Student: The target is a polyketide cyclase from Nocardioidaceae: MSFEYEHTVTTTATPGDVWALWSNVGCWHRWDPAVDQVAIEGHFGEGAAGTLVLTSGVEAPFILEIVEPCARYLDRVTLGDLVVRIDHQVKETAEGSEITVRTTIEGPAAEEVGPMVTADTPRALETLVAMAEKRP

The starting nanobody, numbered sequentially along its chain, is: EVQLLESGGGEVQPGGSLRLSCAASGFAISTVYMNWYRQAPGKQREWVSTILTIGYIVYAESVKGRFTISRDNAKNTLYLQMSSLRAEDTAVYYCARVDEYVKSGYVWGQGTLVTVKP

Modelled complex:
């Protein structure tokens, strides 16, 4: 079974401003309401493993499957029998940047869990943008 | 008004089984994520398992295959069935839910002690 979700926002911030927030996993809790704490082994790069402590209480392992600086990262999160892939992309525009987050969930109950897991994505991106735009 | 009351702890031999209960009041357990945590003497509190509102279940790797979380919505009670118990499972076990007023805050029960004899 599978579930797919996508949300796009625009910002006056540059891709580099957005990347500074994405690549600092210690700050994820400030813009993502689902995140309480994040630990990563080593630097923010492809193949790096980590653990998400979610505000629900769940502690989920993840791996960075794709890291393209100032452009894209994809984390693969293991949530029980579900595999959650969250693909974060930013591209430059004439007015700043366009940010797209695409979530794909595969496994048993993906269609039931998916709306719950993605419900806060629009709010998370609004907060991310507000933080990126506050940089001098 | 929101309260959680754990019970069912006790002493057990290695390889044994226990069933913990958590009676909830002041809310319906089906409406929130429900959690089990444990704290061994001198250690930090450790996440054990979560059941989501839709009934989806996640376990810590250390207990997967040995512990089973469940709930009875009609009795408003959360359970933890523990089997194949080991000395490292000795801890005070807590049920918990998210605190609706404090981000990353939880409402905790008083805990119930599980002792696995060496």
């Amino acid at each position: 079974m599978s579930f797919e979700y996508e949300h796009t926002v625009t910002t006056t911030a540059t891709p580099g401003d957005v990347w500074a927030l994405w690549s600092n996993v210690g700050c994820w809790h400030r813009w993502d309401p689902a995140v309480d704490q994040v630990a990563i082994e080593g630097h923010f790069g492809e193949g790096a493993a980590g653990t998400l402590v979610l505000t629900s209480g769940v502690e989920a392992p993840f791996i960075l499957e794709i890291v393209e600086p100032c452009a894209r990262y994809l984390d693969r999160v293991t949530l029980g029998d579900l595999v959650v892939r969250i693909d974060h992309q930013v591209k430059e525009t004439a007015e700043g940047s366009e940010i797209t987050v695409r979530t794909t969930i595969e496994g048993p109950a993906a269609e039931e869990v998916g709306p719950m897991v993605t419900a806060d994505t629009p709010r998370a991106l609004e907060t991310l943008v507000a933080m990126a735009e506050k940089r001098p | 008004e929101v309260q959680l009351l754990e019970s069912g702890g006790g002493e057990v031999q290695p390889g044994g089984s226990l069933r913990l209960s958590c009676a909830a009041s002041g809310f319906a357990i089906s409406t929130v994520y429900m959690n089990w945590y444990r704290q061994a003497p001198g250690k930090q509190r450790e996440w054990v398992s979560t059941i989501l509102t839709i009934g989806y279940i996640v376990y810590a790797e250390s207990v997967k295959g040995r512990f089973t979380i469940s709930r009875d919505n009609a009795k408003n009670t959360l359970y933890l069935q523990m089997s194949s118990l080991r000395a490292e499972d000795t801890a005070v076990y807590y049920c918990a839910r998210v605190d609706e007023y404090v981000k990353s805050g939880y409402v905790w029960g008083q805990g119930t002690l599980v002792t696995v004899k060496p």

Tutor: All structures and outcomes here are computed predictions about the interface, not measurements.

Student: Is T50D/Y56L likely to make the binder stickier?

Tutor: No, likely far less sticky. In the parent's CDR2, Thr50 rests against target Val58, while Tyr56 hydrogen-bonds to the backbone of target Leu79 and Asp81 and touches Leu82, Ala109 and Val113. The mutant cannot be placed reliably. Adding charge beside a nonpolar residue and removing the tyrosine hydroxyl could both hurt.

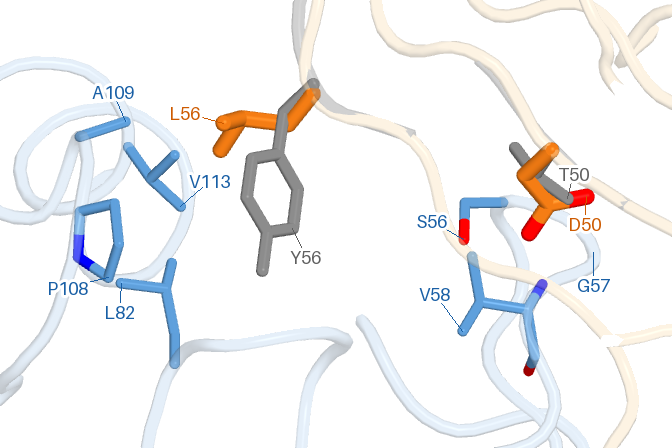
T50D/Y56L overlaid on the parent's pose, with old side chains gray, new ones orange, and target residues including Val58, Leu82 and Val113 blue. Only one of the repeated predictions is pictured each time, with dashes for its possible hydrogen bonds; the text goes by what most predictions agree on, which may be fewer bonds.

Student: Does Y106H weaken or strengthen the association?

Tutor: It is predicted to strengthen it greatly, and this mutant becomes the parent. In CDR3, Tyr106 touches target Gly57 and bonds to its backbone; histidine makes no lasting contact. Binder Tyr37 also loses its bond to Gly57, so the contacts don't explain the gain.

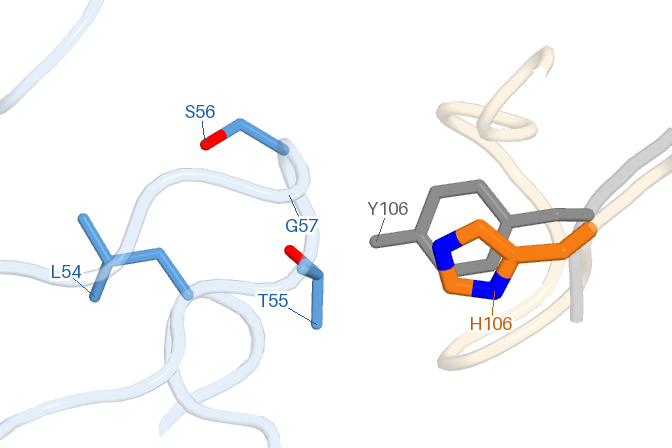
Y106H beside target Thr55, Ser56 and Gly57.

Student: Is K103L/S104R a gain, a loss or neutral for binding?

Tutor: A predicted loss. CDR3's Lys103 bonds to the backbone of target His29, whereas leucine just leans on target Asp36. Neither serine nor arginine at 104 holds a steady contact, so the missing lysine bond is a plausible cause.

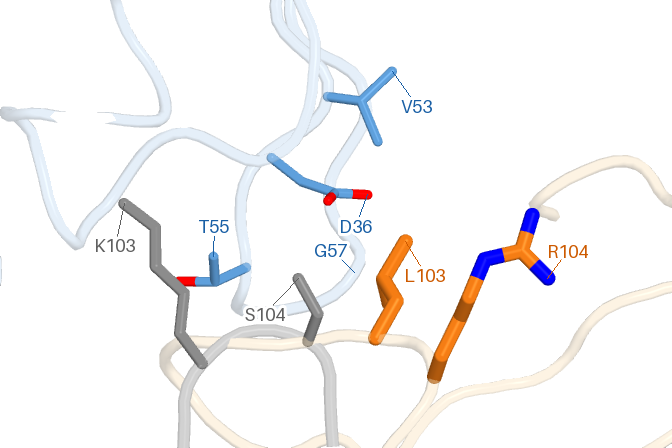
K103L/S104R near target Asp36 and Thr55, with the parent overlaid on the new pose.

Student: Is T53P/V98P a poorer binder than the parent?

Tutor: No, it is predicted to bind better, and both swaps carry forward. In CDR2, Pro53 settles against target Met116, which threonine only grazes. In CDR3, Pro98 touches target Ser56 as valine does. Binder Lys103 and Ser104 gain contacts with target Pro33 and Asp36, respectively. Proline may stiffen the loops usefully, though neither swap can be credited alone.

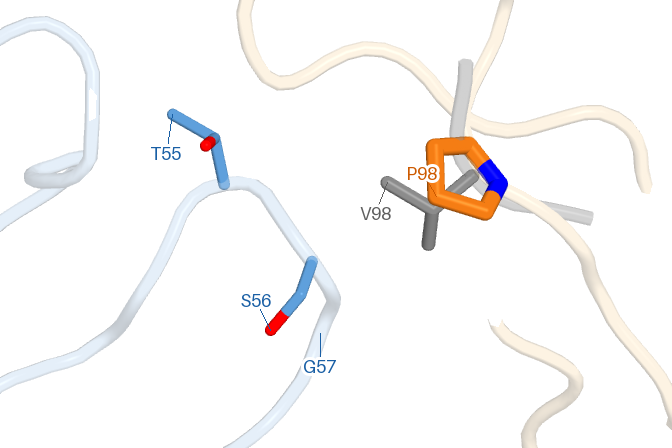
V98P beside target Thr55, Ser56 and Gly57.

Student: What happens to binding with Y33N/K103R?

Tutor: It likely drops sharply. In CDR1, Asn33 keeps tyrosine's contact with target Ser56 but loses Met116. Binder Arg103 keeps the backbone bonds to target His29 and Val35 and adds Asp32, but lies against His29 instead of Pro33 and Thr55. The extra bond may not repay the lost packing.

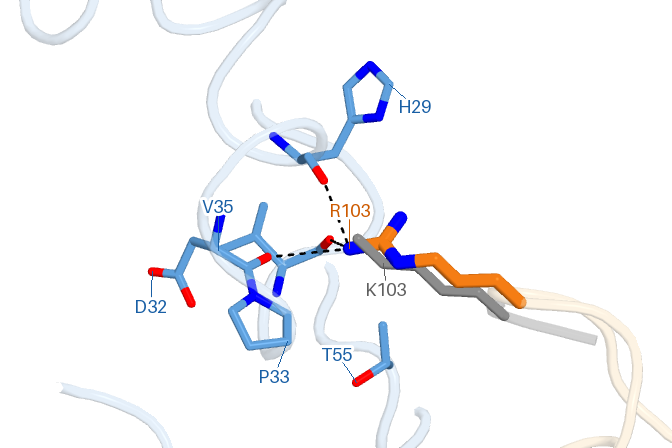
K103R among target His29, Asp32, Pro33 and Val35.

Student: Is Y56G/S104G likely to make the binder stickier?

Tutor: No, likely much less sticky. The parent's Tyr56 bonds to the backbone of target Leu79, Asp81 and Leu82, and its Ser104 bonds to target Asp36. Glycines remove both side chains, and no trustworthy pose emerges. I suspect the loss of the well-embedded tyrosine.

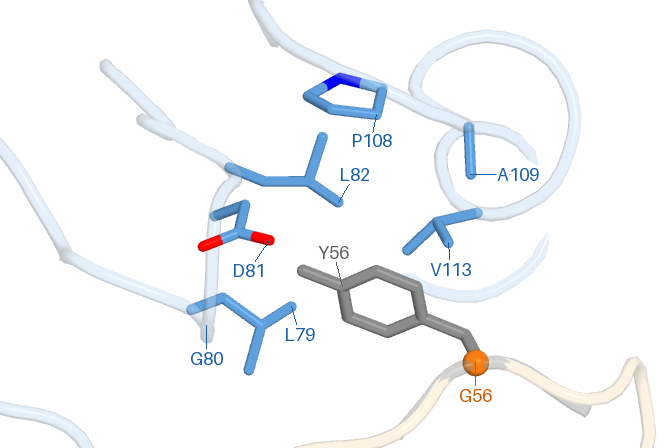
Y56G overlaid on the parent's pose near target Leu79, Asp81 and Leu82.

Student: Does Y33N/N35H weaken or strengthen the association?

Tutor: It weakens it greatly in the prediction. The parent's Tyr33 touches target Ser56 and Met116, and its Asn35 bonds to Ser56's backbone. The mutant sits differently: both new CDR1 residues bond to target Asp81, with Asn33 also reaching target Leu79 and His35 target Pro108. These contacts belong to another, apparently poorer, arrangement.

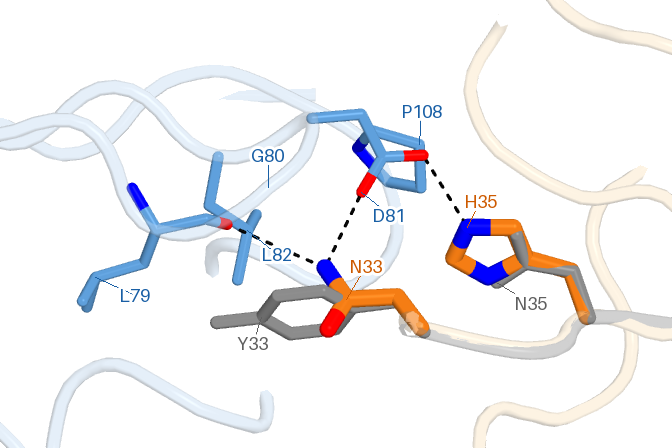
Y33N/N35H near target Leu79, Asp81 and Pro108, with the parent overlaid on the new pose.

Student: Would you label Y56W a gain, a loss or neutral?

Tutor: A large predicted loss, with no dependable pose. This swap isolates binder position 56, and an aromatic ring is evidently not enough. Tryptophan is bulkier and lacks the hydroxyl, so it probably cannot match tyrosine's fit and backbone bonds at the target's Leu79 to Leu82 loop.

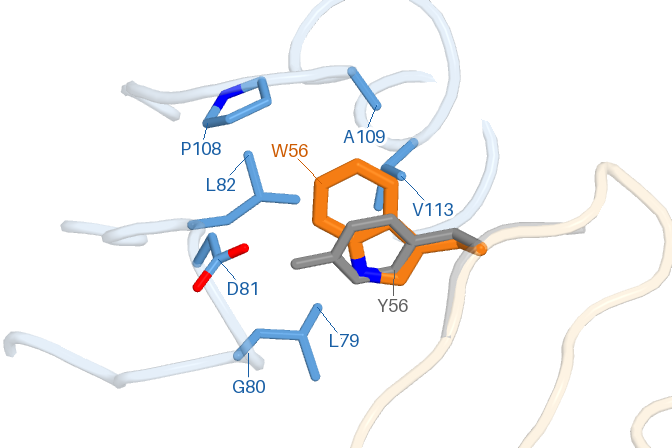
Y56W overlaid on the parent's pose near target Leu79, Leu82 and Val113.

Student: Is L52F/S104G a poorer binder than the parent?

Tutor: No, it is modelled as a better one and becomes the parent. CDR2's Leu52 only brushes target Met116, while phenylalanine lies against target Leu79; binder Val58 also gains target Gly80. Gly104 gives up serine's bond to target Asp36. Fuller nonpolar packing may outweigh that bond, although glycine could itself help.

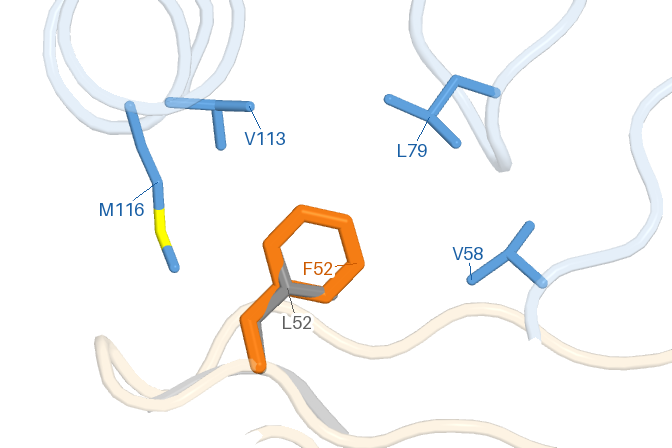
L52F among target Val58, Leu79, Val113 and Met116.

Student: What happens to binding with F52I/G104E?

Tutor: It likely falls steeply. Binder Ile52 loses target Leu79 and merely skims Val113 and Met116. Where glycine hardly meets the target, Glu104 bonds to target His29 but presses against the likewise negative Asp36. Repulsion and poorer packing probably both contribute.

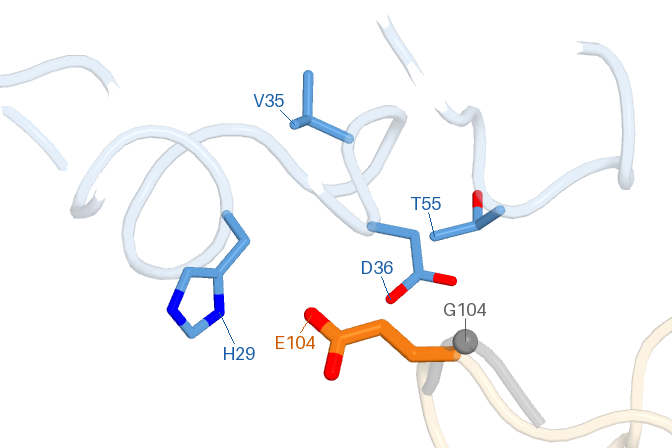
G104E beside target His29 and Asp36.

Student: Is I54M/V58L likely to make the binder stickier?

Tutor: No, likely less sticky. In CDR2, Met54 touches the same target helix residues as isoleucine: Glu112, Val113 and Met116. Binder Leu58 keeps target Leu79 but trades Gly80 for target Val58, and binder Phe52 shifts from Leu79 to Met116. The longer side chains may disturb their neighbours' fit.

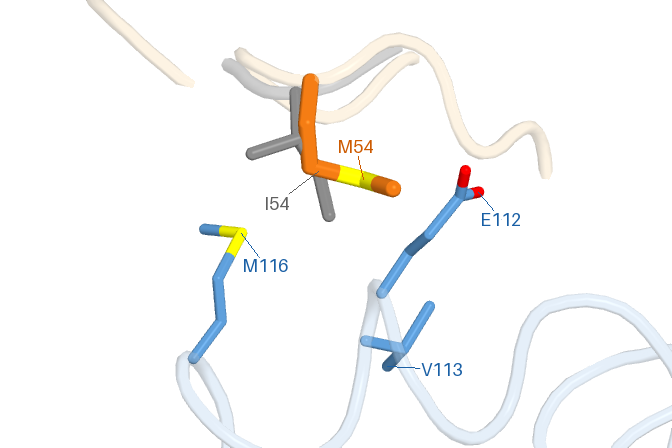
I54M against target Glu112, Val113 and Met116.

Student: Does V58Y weaken or strengthen the association?

Tutor: It is expected to weaken it severely. The binder's Val58 fits against target Leu79 and Gly80, where tyrosine may simply be too large. The mutant has no reliable pose to confirm that.

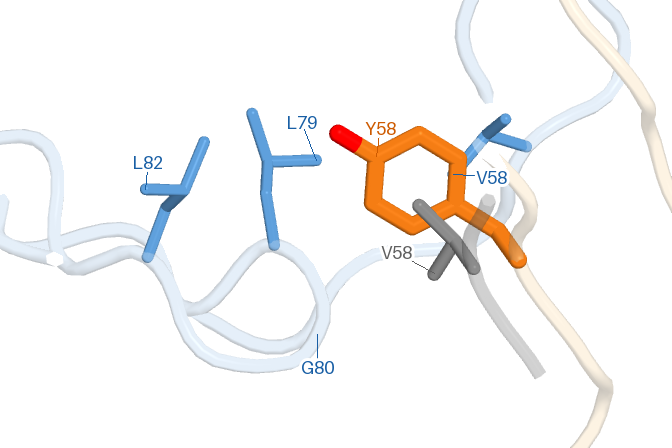
V58Y overlaid on the parent's pose near target Val58, Leu79 and Gly80.

Student: Is I54V a gain, a loss or neutral?

Tutor: Neutral in the prediction, so the parent keeps Ile54. Valine holds target Glu112 and Met116 but drops Val113. Binder Phe52 picks that contact up, and binder Tyr56 adds a bond to target Asp81, which may compensate.

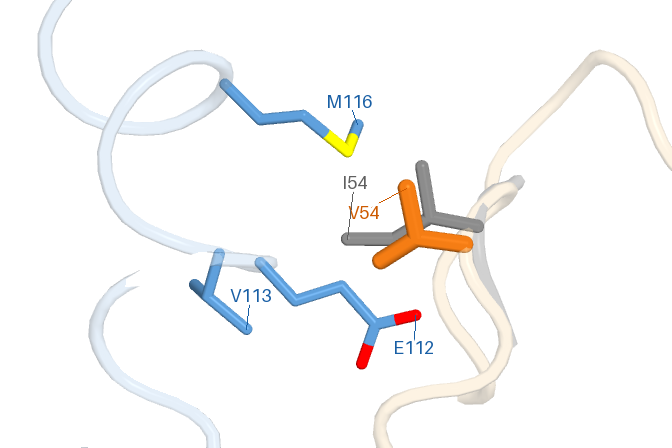
I54V against target Glu112, Val113 and Met116.

Student: Is P53E/I54Y a poorer binder than the parent?

Tutor: Yes, it is predicted to be poorer. Glu53 loses proline's contact with target Met116, and Tyr54 keeps target Val113 and Met116 but not Glu112. Elsewhere, binder Tyr33 leaves Met116 and binder Phe52 leaves target Leu79. Charge and bulk may suit this largely nonpolar helix face badly.

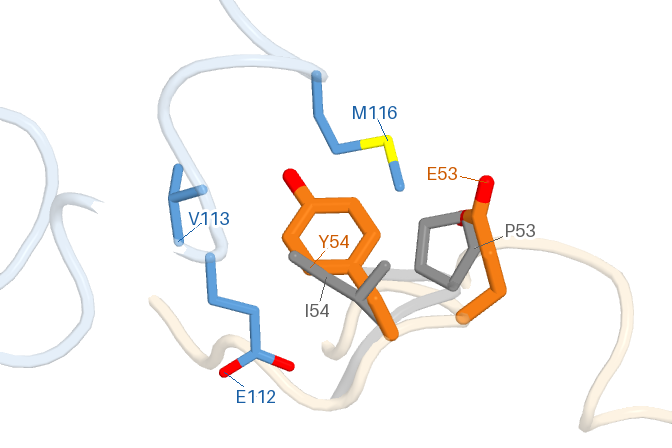
P53E/I54Y beside target Glu112, Val113 and Met116.

Student: What happens to binding with A28T/N35H?

Tutor: It likely goes down. CDR1 position 28 has no lasting contact either way. His35 retains asparagine's bond to the backbone of target Ser56 and also touches Gly57, while binder Lys103 loses target Thr55. The ring may crowd this spot, but the contacts give no clear explanation.

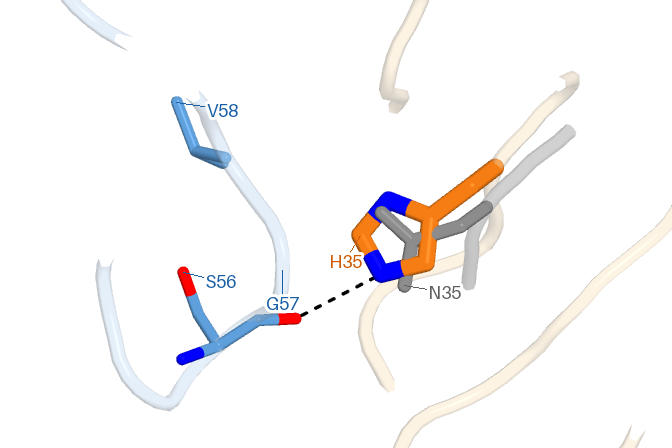
N35H beside target Ser56, Gly57 and Val58.

Student: Is T31D/Y33N likely to make the binder stickier?

Tutor: No, likely about unchanged, so the parent stays. Binder position 31 makes no steady contact before or after. Asn33 keeps target Ser56 and loses Met116, while binder Phe52 moves from target Leu79 to Ser56, Val58 and Met116. Phenylalanine may fill in for the missing ring; the earlier Y33N mutants have leucine there, but also different accompanying swaps.

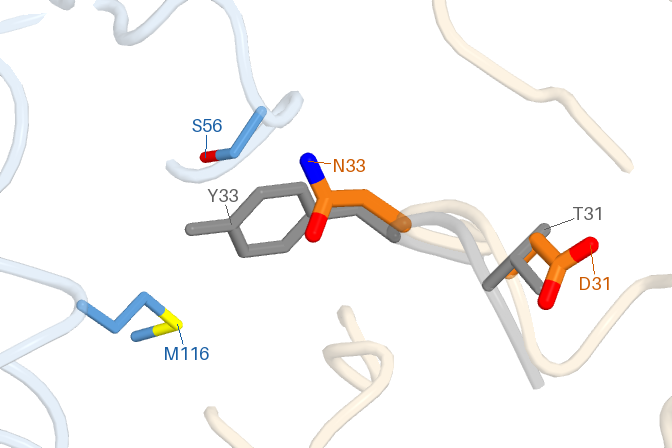
T31D/Y33N with target Ser56 and Met116.

Student: Which design ranks best overall?

Tutor: The one carrying L52F/T53P/V98P/S104G/Y106H, predicted to bind far better than the start, with a confidently modelled interface: EVQLLESGGGEVQPGGSLRLSCAASGFAISTVYMNWYRQAPGKQREWVSTIFPIGYIVYAESVKGRFTISRDNAKNTLYLQMSSLRAEDTAVYYCARPDEYVKGGHVWGQGTLVTVKP

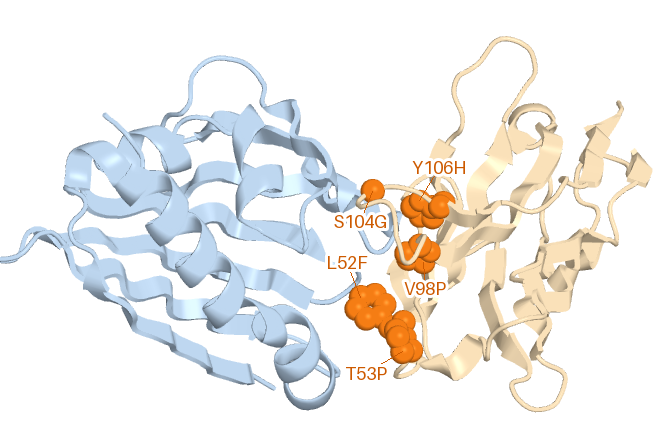
The final complex, with the target pale blue, the binder pale orange and side chains differing from the start as orange spheres.

Student: What does this target want from a binder?

Tutor: The predictions favor a closely fitted, mostly nonpolar CDR2 against the target's Leu79 loop and Met116 helix. That means tyrosine at binder position 56 for packing and backbone bonds, compact valine at 58, and isoleucine or valine at 54. Phe52 is favored together with Gly104, and Pro53 with Pro98.

Around that core, they favor bonds to the target's backbone: binder Asn35 to Ser56, Tyr37 to Gly57, and Lys103 to His29, Asp32 and Val35. Binder Trp47 and Thr50 cover target Val58, and binder Lys64 forms a salt bridge with target Asp81. Histidine is preferred to tyrosine at 106, for no visible reason.

They disfavor replacing binder Tyr56 or putting a large ring at 58. Paired swaps also suggest avoiding histidine at 35 and acids at 50, 53 or 104, which face nonpolar residues or the target's negative Asp36.